# Substitutions in a minibinder against an Ignavibacteria sorting domain protein

The target was a secretion system C-terminal sorting domain-containing protein from Ignavibacteria.

Target sequence: MGADENLANPLPVELTSFSANISEKSVVLNWQTATEVNNYGFEIERSVVPASSDQLTEWEAIGFVEGHGNSNSPKEYTFVDDLTDVTADSLEYRLKQIDTDGKFEYYGTTAKVGIANITGINGKNIPTEFALEQNYPNPFNPTTTIKYSIPAVAGTMNATHHRNTRLIVYDILGREISTLVSKGQTPGNYEVKFDAAQLTSGVYFYKISSGSFTSTKKMILLK

Starting binder sequence: ERYYWSSIVFPMKLSGKEYLLEGYLVFNDENYFVFLYENGEPVDLSDEDFEEAAKFVLKKLGFI

Predicted complex (target, then binder):
Amino acid sequence: MGADENLANPLPVELTSFSANISEKSVVLNWQTATEVNNYGFEIERSVVPASSDQLTEWEAIGFVEGHGNSNSPKEYTFVDDLTDVTADSLEYRLKQIDTDGKFEYYGTTAKVGIANITGINGKNIPTEFALEQNYPNPFNPTTTIKYSIPAVAGTMNATHHRNTRLIVYDILGREISTLVSKGQTPGNYEVKFDAAQLTSGVYFYKISSGSFTSTKKMILLK
Amino acid sequence: ERYYWSSIVFPMKLSGKEYLLEGYLVFNDENYFVFLYENGEPVDLSDEDFEEAAKFVLKKLGFI
């Protein structure tokens, strides 16, 4: 007769948030649990991620924080990682939850911090300036690609919002032919394909507006 | 320019949908920015929902 595995398998401890907040000398980790069952505690592990490396670094245990064992209410945890002797462009943290019987699981969610030019955050290029590029190909037949950039806008109130972005194609008489984009967009680099199969050869204009920025460029359809 | 950046991963219900959001606070002495991602991609939220989630990020990371 086999043992009852349900009695030997405690329920997972569920995180409701996990954050890493960097300063010059330290990273403050915070996490919150919804409930806890047989939670001995959390091992904090760190990985160093150099900006220029393709190499994954090994996870290093840097501390332990005791759990509450069993809890039906949310609990909050903090850990401070001292960076005095750490040199890295970015750091990634994970939590190893350890049950009272010694079994453990890693949360799939990690928290990251670093120092970077704004264009290198989380591996994504974030534009610093608004831009509307010349369509390519130009002249085109009948499809072309239009690229544009929505920058991050610095501010002391609401640092970055969606910007209502409108990208509209006009004919030479100023008549609206097509709306290619009409939505809120976060900062980033974007591209949109324009298909002019139903239009006649000629000169067209495309205009972007996003907040106070506007820009217009000309494109040439040659069928 | 050089910035520090901090992160938080959190669930949030916005306009009836559940999200697991990745928030990034990028800052220096003068400026800060909030970015929101879902599964490594910029999240597609209304202006109101973005503001609600961004305010949560700012609060949890100690900026408001």

All structures were computed rather than measured, and each sequence change was judged from the predicted interface.

## 1. Y4N

Y4N ranked about level with the starting design and was not kept. In the binder's first strand, Y4 had packed against target I22, E24 and I115, whereas the smaller, polar asparagine only grazed I22, G114 and I115. The aromatic ring therefore appeared dispensable.

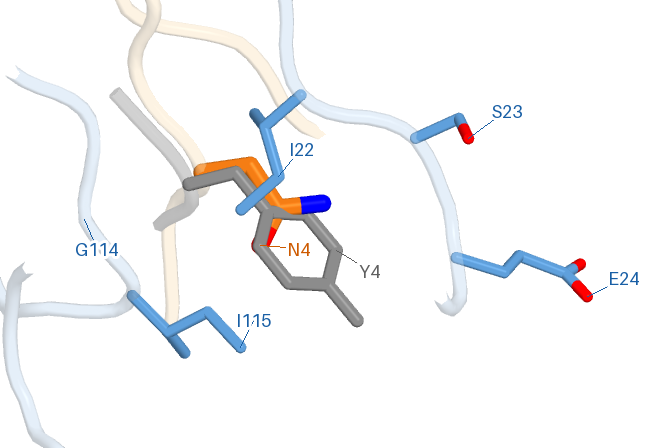
Y4N beside target I22, E24, G114 and I115, with the old side chain in gray, the new one in orange and target residues in blue. Here and below, any dashes link polar atoms that lie close in one sampled model; the description keeps to bonds found in a majority of the models.

## 2. Y4F+S6K+V9A

Y4F+S6K+V9A ranked far lower than the starting design and was discarded. No reliable placement was found for the binder. All three substitutions lay in the first strand, where Y4 had packed on the target, S6 had hydrogen-bonded to target N21 and the I22 backbone, and V9 had rested on target T109. Their individual effects could not be separated.

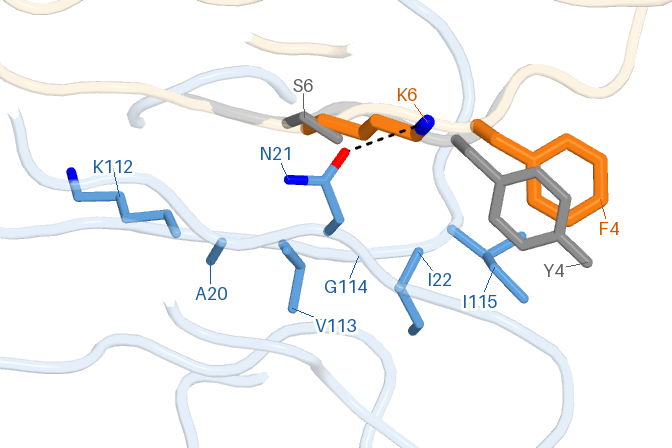
Y4F and S6K near target A20, N21, I22 and K112 to I115.

## 3. R2Q

R2Q left the ranking essentially unchanged and was not adopted. Arginine and glutamine at this loop position both only brushed target I115, A116 and N117, so the positive charge seemed to contribute little.

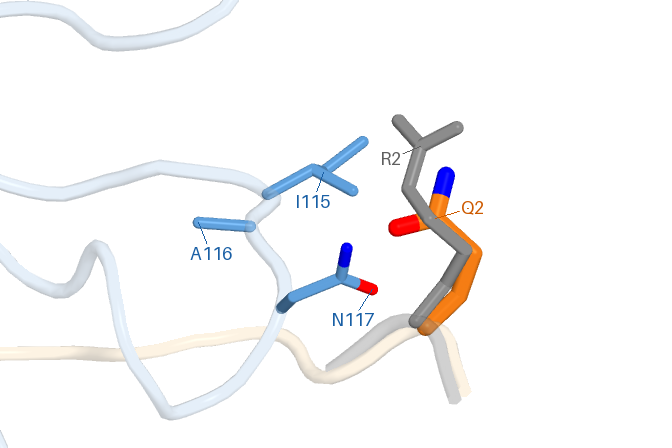
R2Q beside target I115, A116 and N117.

## 4. V9I

The calculation was indifferent to V9I, and valine stayed. Isoleucine preserved both the backbone hydrogen bonding with target F18 and the packing on T109. Both residues are beta-branched and suit a strand, and the extra carbon found no new partner.

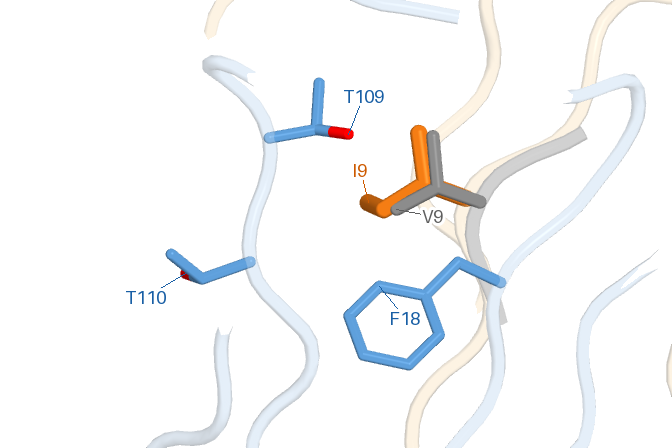
V9I with target F18, T109 and T110.

## 5. L58F

L58F ranked about the same as the starting design and was set aside. In the binder's helix, phenylalanine packed on target M157, which leucine had scarcely reached. Binder F35 lost its contact with target I118, which may have offset the gain.

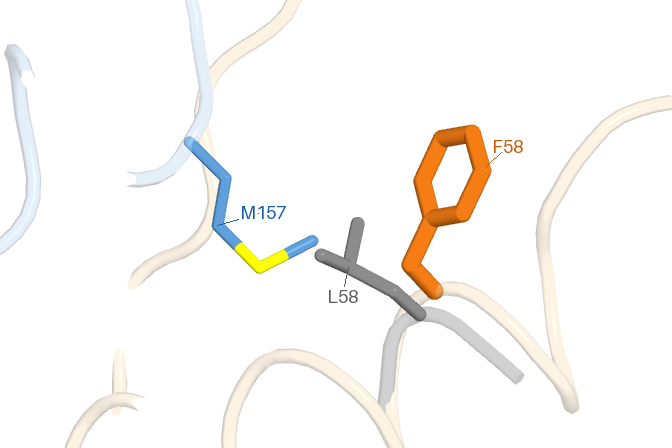
L58F next to target M157.

## 6. L61F

L61F was neither favored nor disfavored, so leucine remained. Binder L61, also in the helix, had packed on target N21 and hydrogen-bonded to it through the backbone. Phenylalanine lost that bond but packed on both S19 and N21, apparently an even exchange.

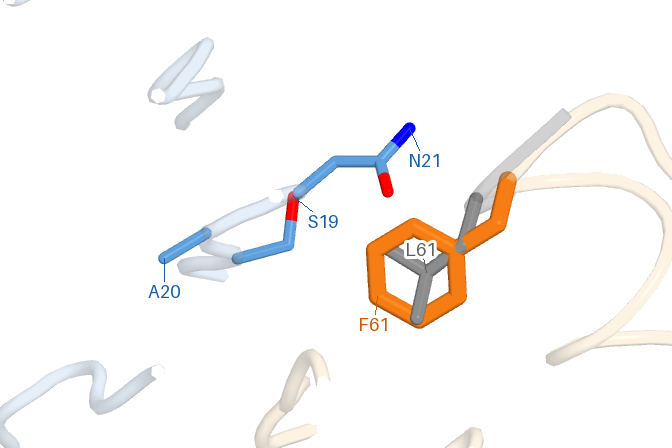
L61F against target S19, A20 and N21.

## 7. E41D

E41D made no appreciable difference to the ranking and was not kept. Neither acidic residue made a steady contact with the target from this binder loop.

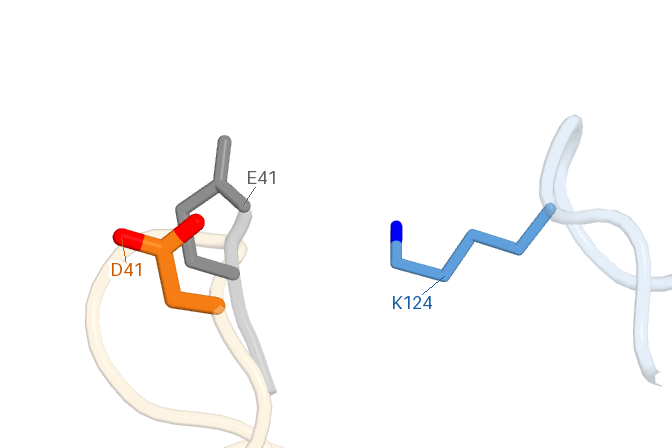
E41D shown with target K124.

## 8. P11L

P11L was favored by the calculation and became the best design so far. Proline in the binder's first strand had only packed on target T16, while leucine also formed a backbone-to-backbone hydrogen bond with it. Proline lacks an amide hydrogen, so replacing it probably allowed the pairing between binder and target strands to extend. Neighboring binder F10 also gained packing on target S17.

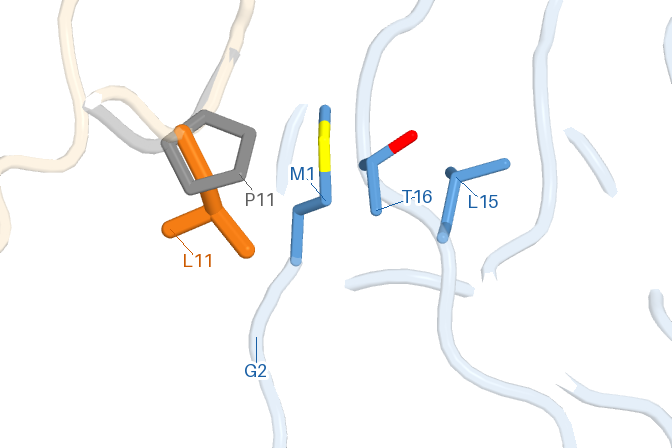
P11L with target M1, G2, L15 and T16.

## 9. R2L+M12Q+E30K

R2L+M12Q+E30K ranked higher than the P11L design, and all three substitutions were carried forward. In that design, binder R2 had formed a salt bridge with target D89 and packed on I115; leucine packed on A116 instead. Binder positions 12 and 30 had no steady target contact before or after. A nonpolar residue plausibly suited the surface around A116, but no substitution could be credited alone.

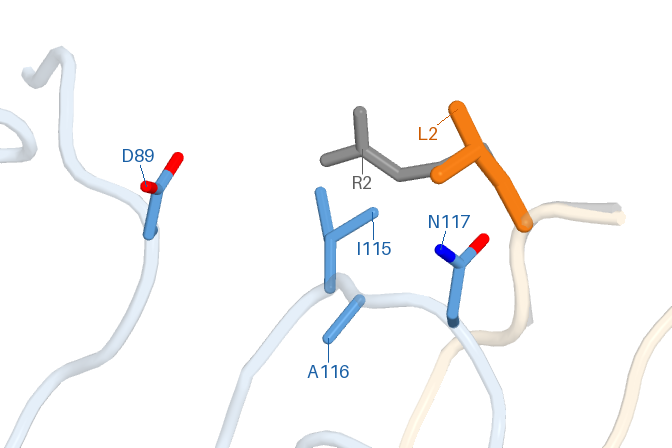
R2L near target D89, I115, A116 and N117.

## 10. Y32R

Y32R ranked higher again and became the best design so far. In the binder's third strand, tyrosine had packed on target G155, T156 and M157 and hydrogen-bonded to their backbone, whereas arginine only skimmed M157, N158 and A159. These weaker local contacts did not explain the result. The benefit may have been indirect, since binder E22 gained a salt bridge with target K124, binder Y24 packed on the same lysine, and binder L2 reached target I115.

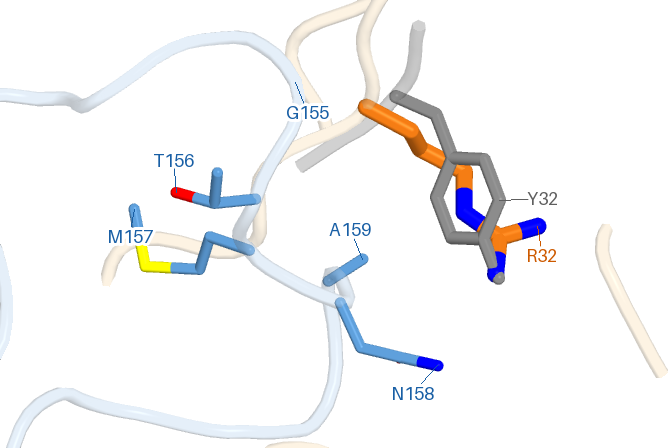
Y32R along the target loop from G155 to A159.

## 11. R32E

R32E was strongly disfavored, and arginine was retained. Glutamate made no steady target contact and the binder shifted, with its L2 leaving target A116 and its W5 leaving target I115 and I121. Arginine's light contacts hardly accounted for so large a drop. The order of arginine, then tyrosine, then glutamate suggested a charge preference, although no salt bridge at this position confirmed it.

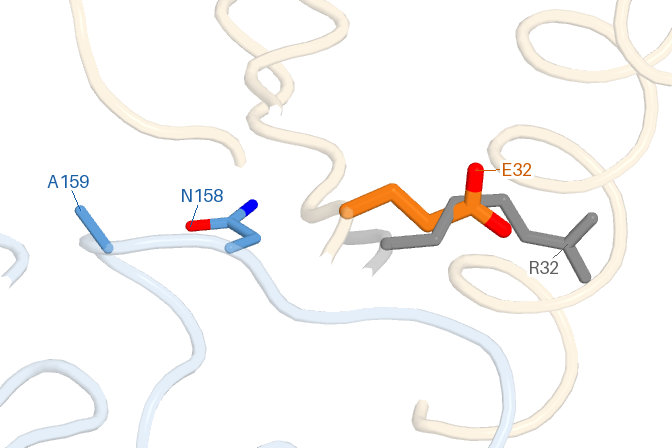
R32E beside target N158 and A159.

## 12. F33V

F33V ranked lower than the best design so far and was dropped. From the third strand, binder F33 had packed on target I118, A152 and V153. Valine made only glancing contact with I118, A154 and A159, and the salt bridge from binder E22 to target K124 disappeared. Valine was probably too short to cover this hydrophobic patch.

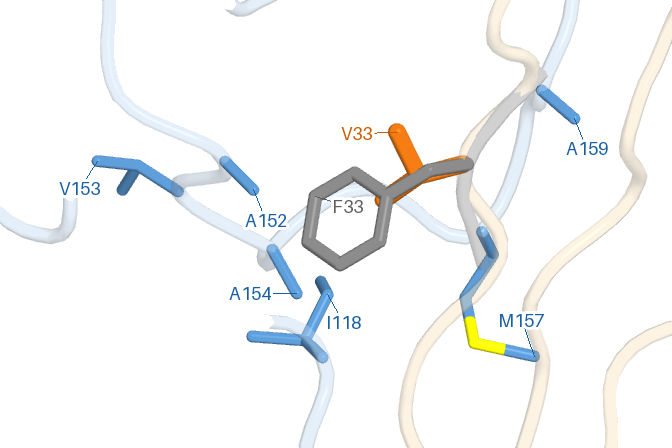
F33V among target I118, A152, V153, A154, M157 and A159.

## 13. F10I+V34P+L61I

The calculation heavily disfavored F10I+V34P+L61I, which was not kept. The binder's position became uncertain. Previously, binder F10 had packed on target S17, V34 had lightly touched target A159 and T186, and L61 had engaged target N21. A proline in the third strand could have disrupted the binder's sheet, but it was not tested alone.

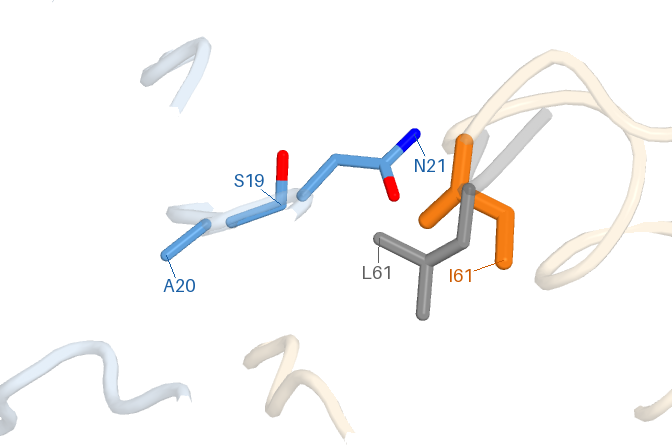
L61I near target S19, A20 and N21, with the variant laid onto the earlier design's pose.

## 14. S6A

S6A ranked far below the best design so far, and serine stayed. Alanine still packed on target N21 but lost the hydrogen bonds to N21 and the I22 backbone. Contacts from binder L2, W5 and E22 to target A116, N122 and K124, respectively, also went. Because the substitution removed only a hydroxyl, that group appeared to be an important anchor for the first strand.

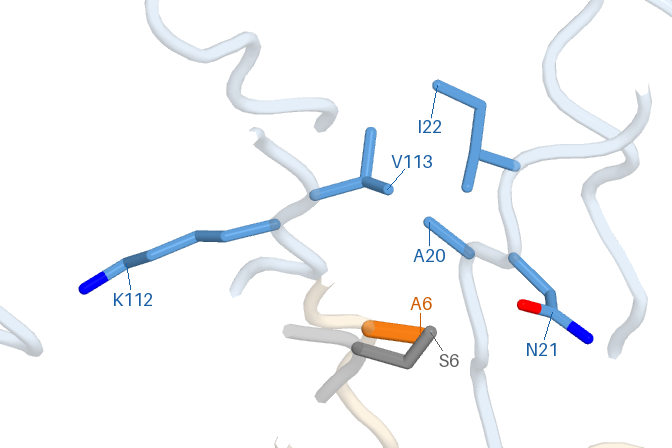
S6A with target A20, N21, I22, K112 and V113.

## 15. S6A+F35Y+F50V

S6A+F35Y+F50V also ranked much lower and was discarded. The binder shifted, and position 6 again lost its hydrogen bonds. Binder F35 had packed on target I118, I126 and P187, but tyrosine kept only P187. In the helix, valine lost the contact that F50 had made with target T186. Since S6A alone had caused a large drop, the cost of the other two substitutions remained unknown.

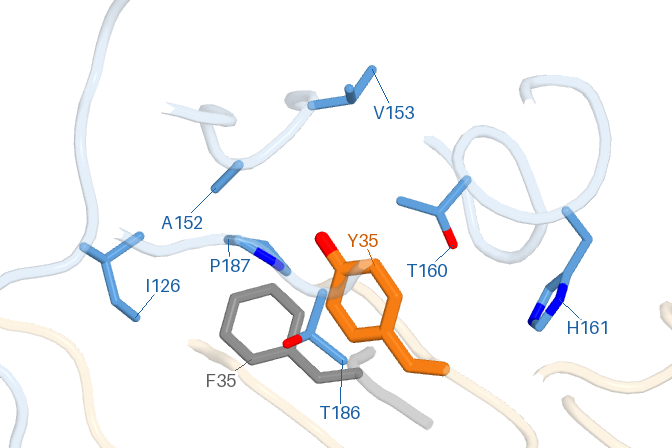
F35Y near target I126, A152, V153, T160, H161, T186 and P187.

## 16. L2K+L11P+F33Y

L2K+L11P+F33Y was disfavored by a wide margin and was not adopted. Lysine kept the contact with target I115 but lost A116, and tyrosine kept target I118 and A152 but lost V153. Proline removed the backbone hydrogen bond with target T16, while binder F10 left target S17. This reversal of the gains in trial 8 probably contributed, though the combination did not show how much.

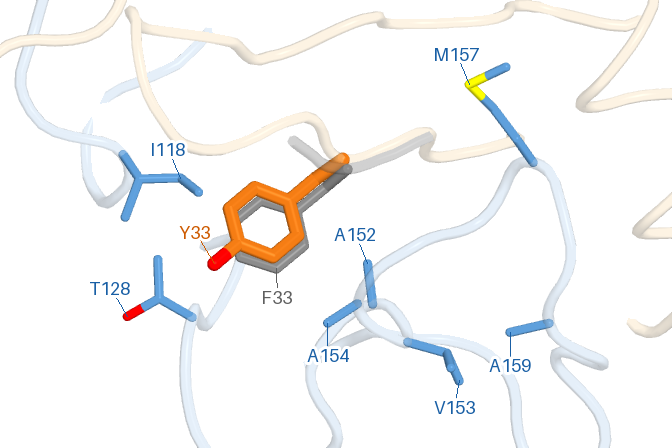
F33Y near target I118, A152, V153, A154, M157 and A159.

## 17. L61V

L61V ranked lower, so leucine was kept. Valine retained both the packing on target N21 and the backbone hydrogen bond to it, so the contacts did not explain the decline. Beta-branched residues tend to suit helices poorly, which would fit the tolerance of phenylalanine here and the poor showing of the combination containing L61I.

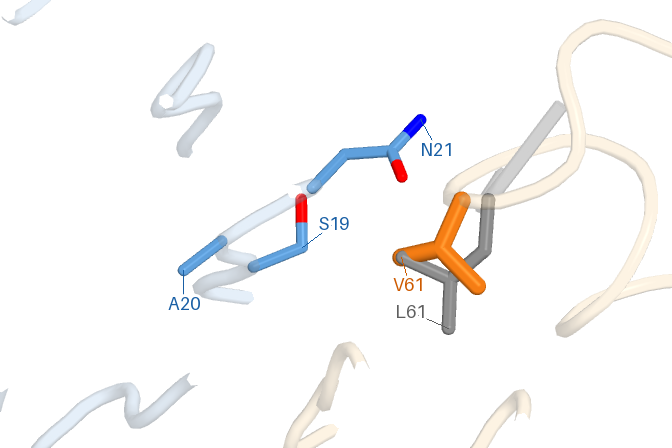
L61V beside target S19, A20 and N21.

## 18. P42F

P42F fell far down the ranking and was not kept. In a binder loop, P42 had packed on target Y190, whereas phenylalanine found no steady partner. The binder moved, separating its L2 from target A116 and its W5 from target I121 and N122. Proline's rigidity may have held the loop in a shape that supported the wider interface.

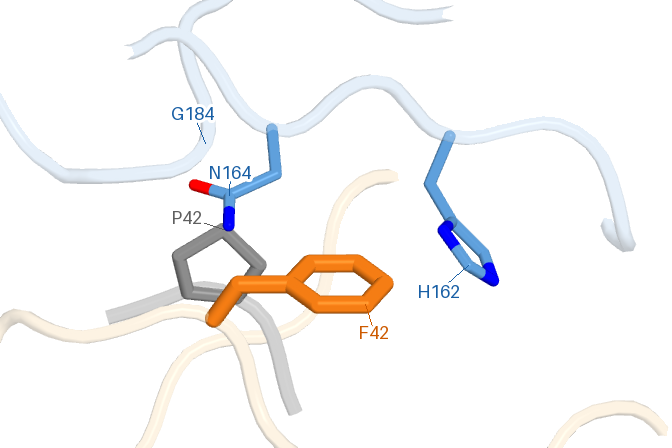
P42F with target H162, N164 and G184, with the old binder laid onto the new pose.

## The final design and what the predictions favor

The best design overall came from trial 10 and carried R2L+P11L+M12Q+E30K+Y32R. It ranked far higher than the starting design, and its interface was predicted with confidence.

Final binder sequence: ELYYWSSIVFLQKLSGKEYLLEGYLVFNDKNRFVFLYENGEPVDLSDEDFEEAAKFVLKKLGFI

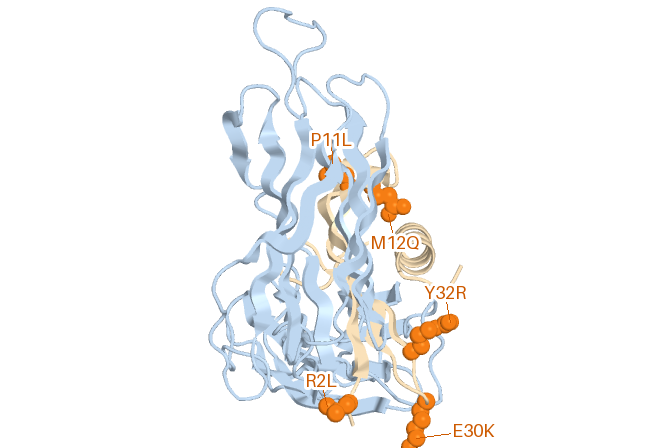
The whole final complex, with the target in pale blue, the binder in pale orange and side chains that differ from the start as orange spheres.

The predictions favored a first binder strand that paired with the target backbone along its length: Y3 with target A116, W5 with G114, S7 with A20 and K112, V9 with F18, and L11 with T16. Position 11 appeared to need a backbone amide hydrogen, and position 6 a small hydroxyl side chain directed at target N21 and I22. Position 9 accepted valine or isoleucine, and position 4 tolerated asparagine.

Large hydrophobic side chains supplied much of the modelled packing. Binder W5 lay over target K112 to I115, I121 and N122, F33 covered target I118, A152 and V153, and F35 met target I118, I126 and P187. Of these, only F33 was tested singly, and it was preferred to valine. Binder E22, Y24 and Y37 gathered around target K124, and binder D44 formed a salt bridge with target K183, although none of these was varied.

Elsewhere in the binder, the calculation favored arginine at position 32, proline at 42, and leucine or phenylalanine at 61. Leucine at position 2 was supported only as part of a combination. The predictions argued against proline at 11, loss of the hydroxyl at 6, glutamate at 32, valine at 33 or 61, and phenylalanine at 42.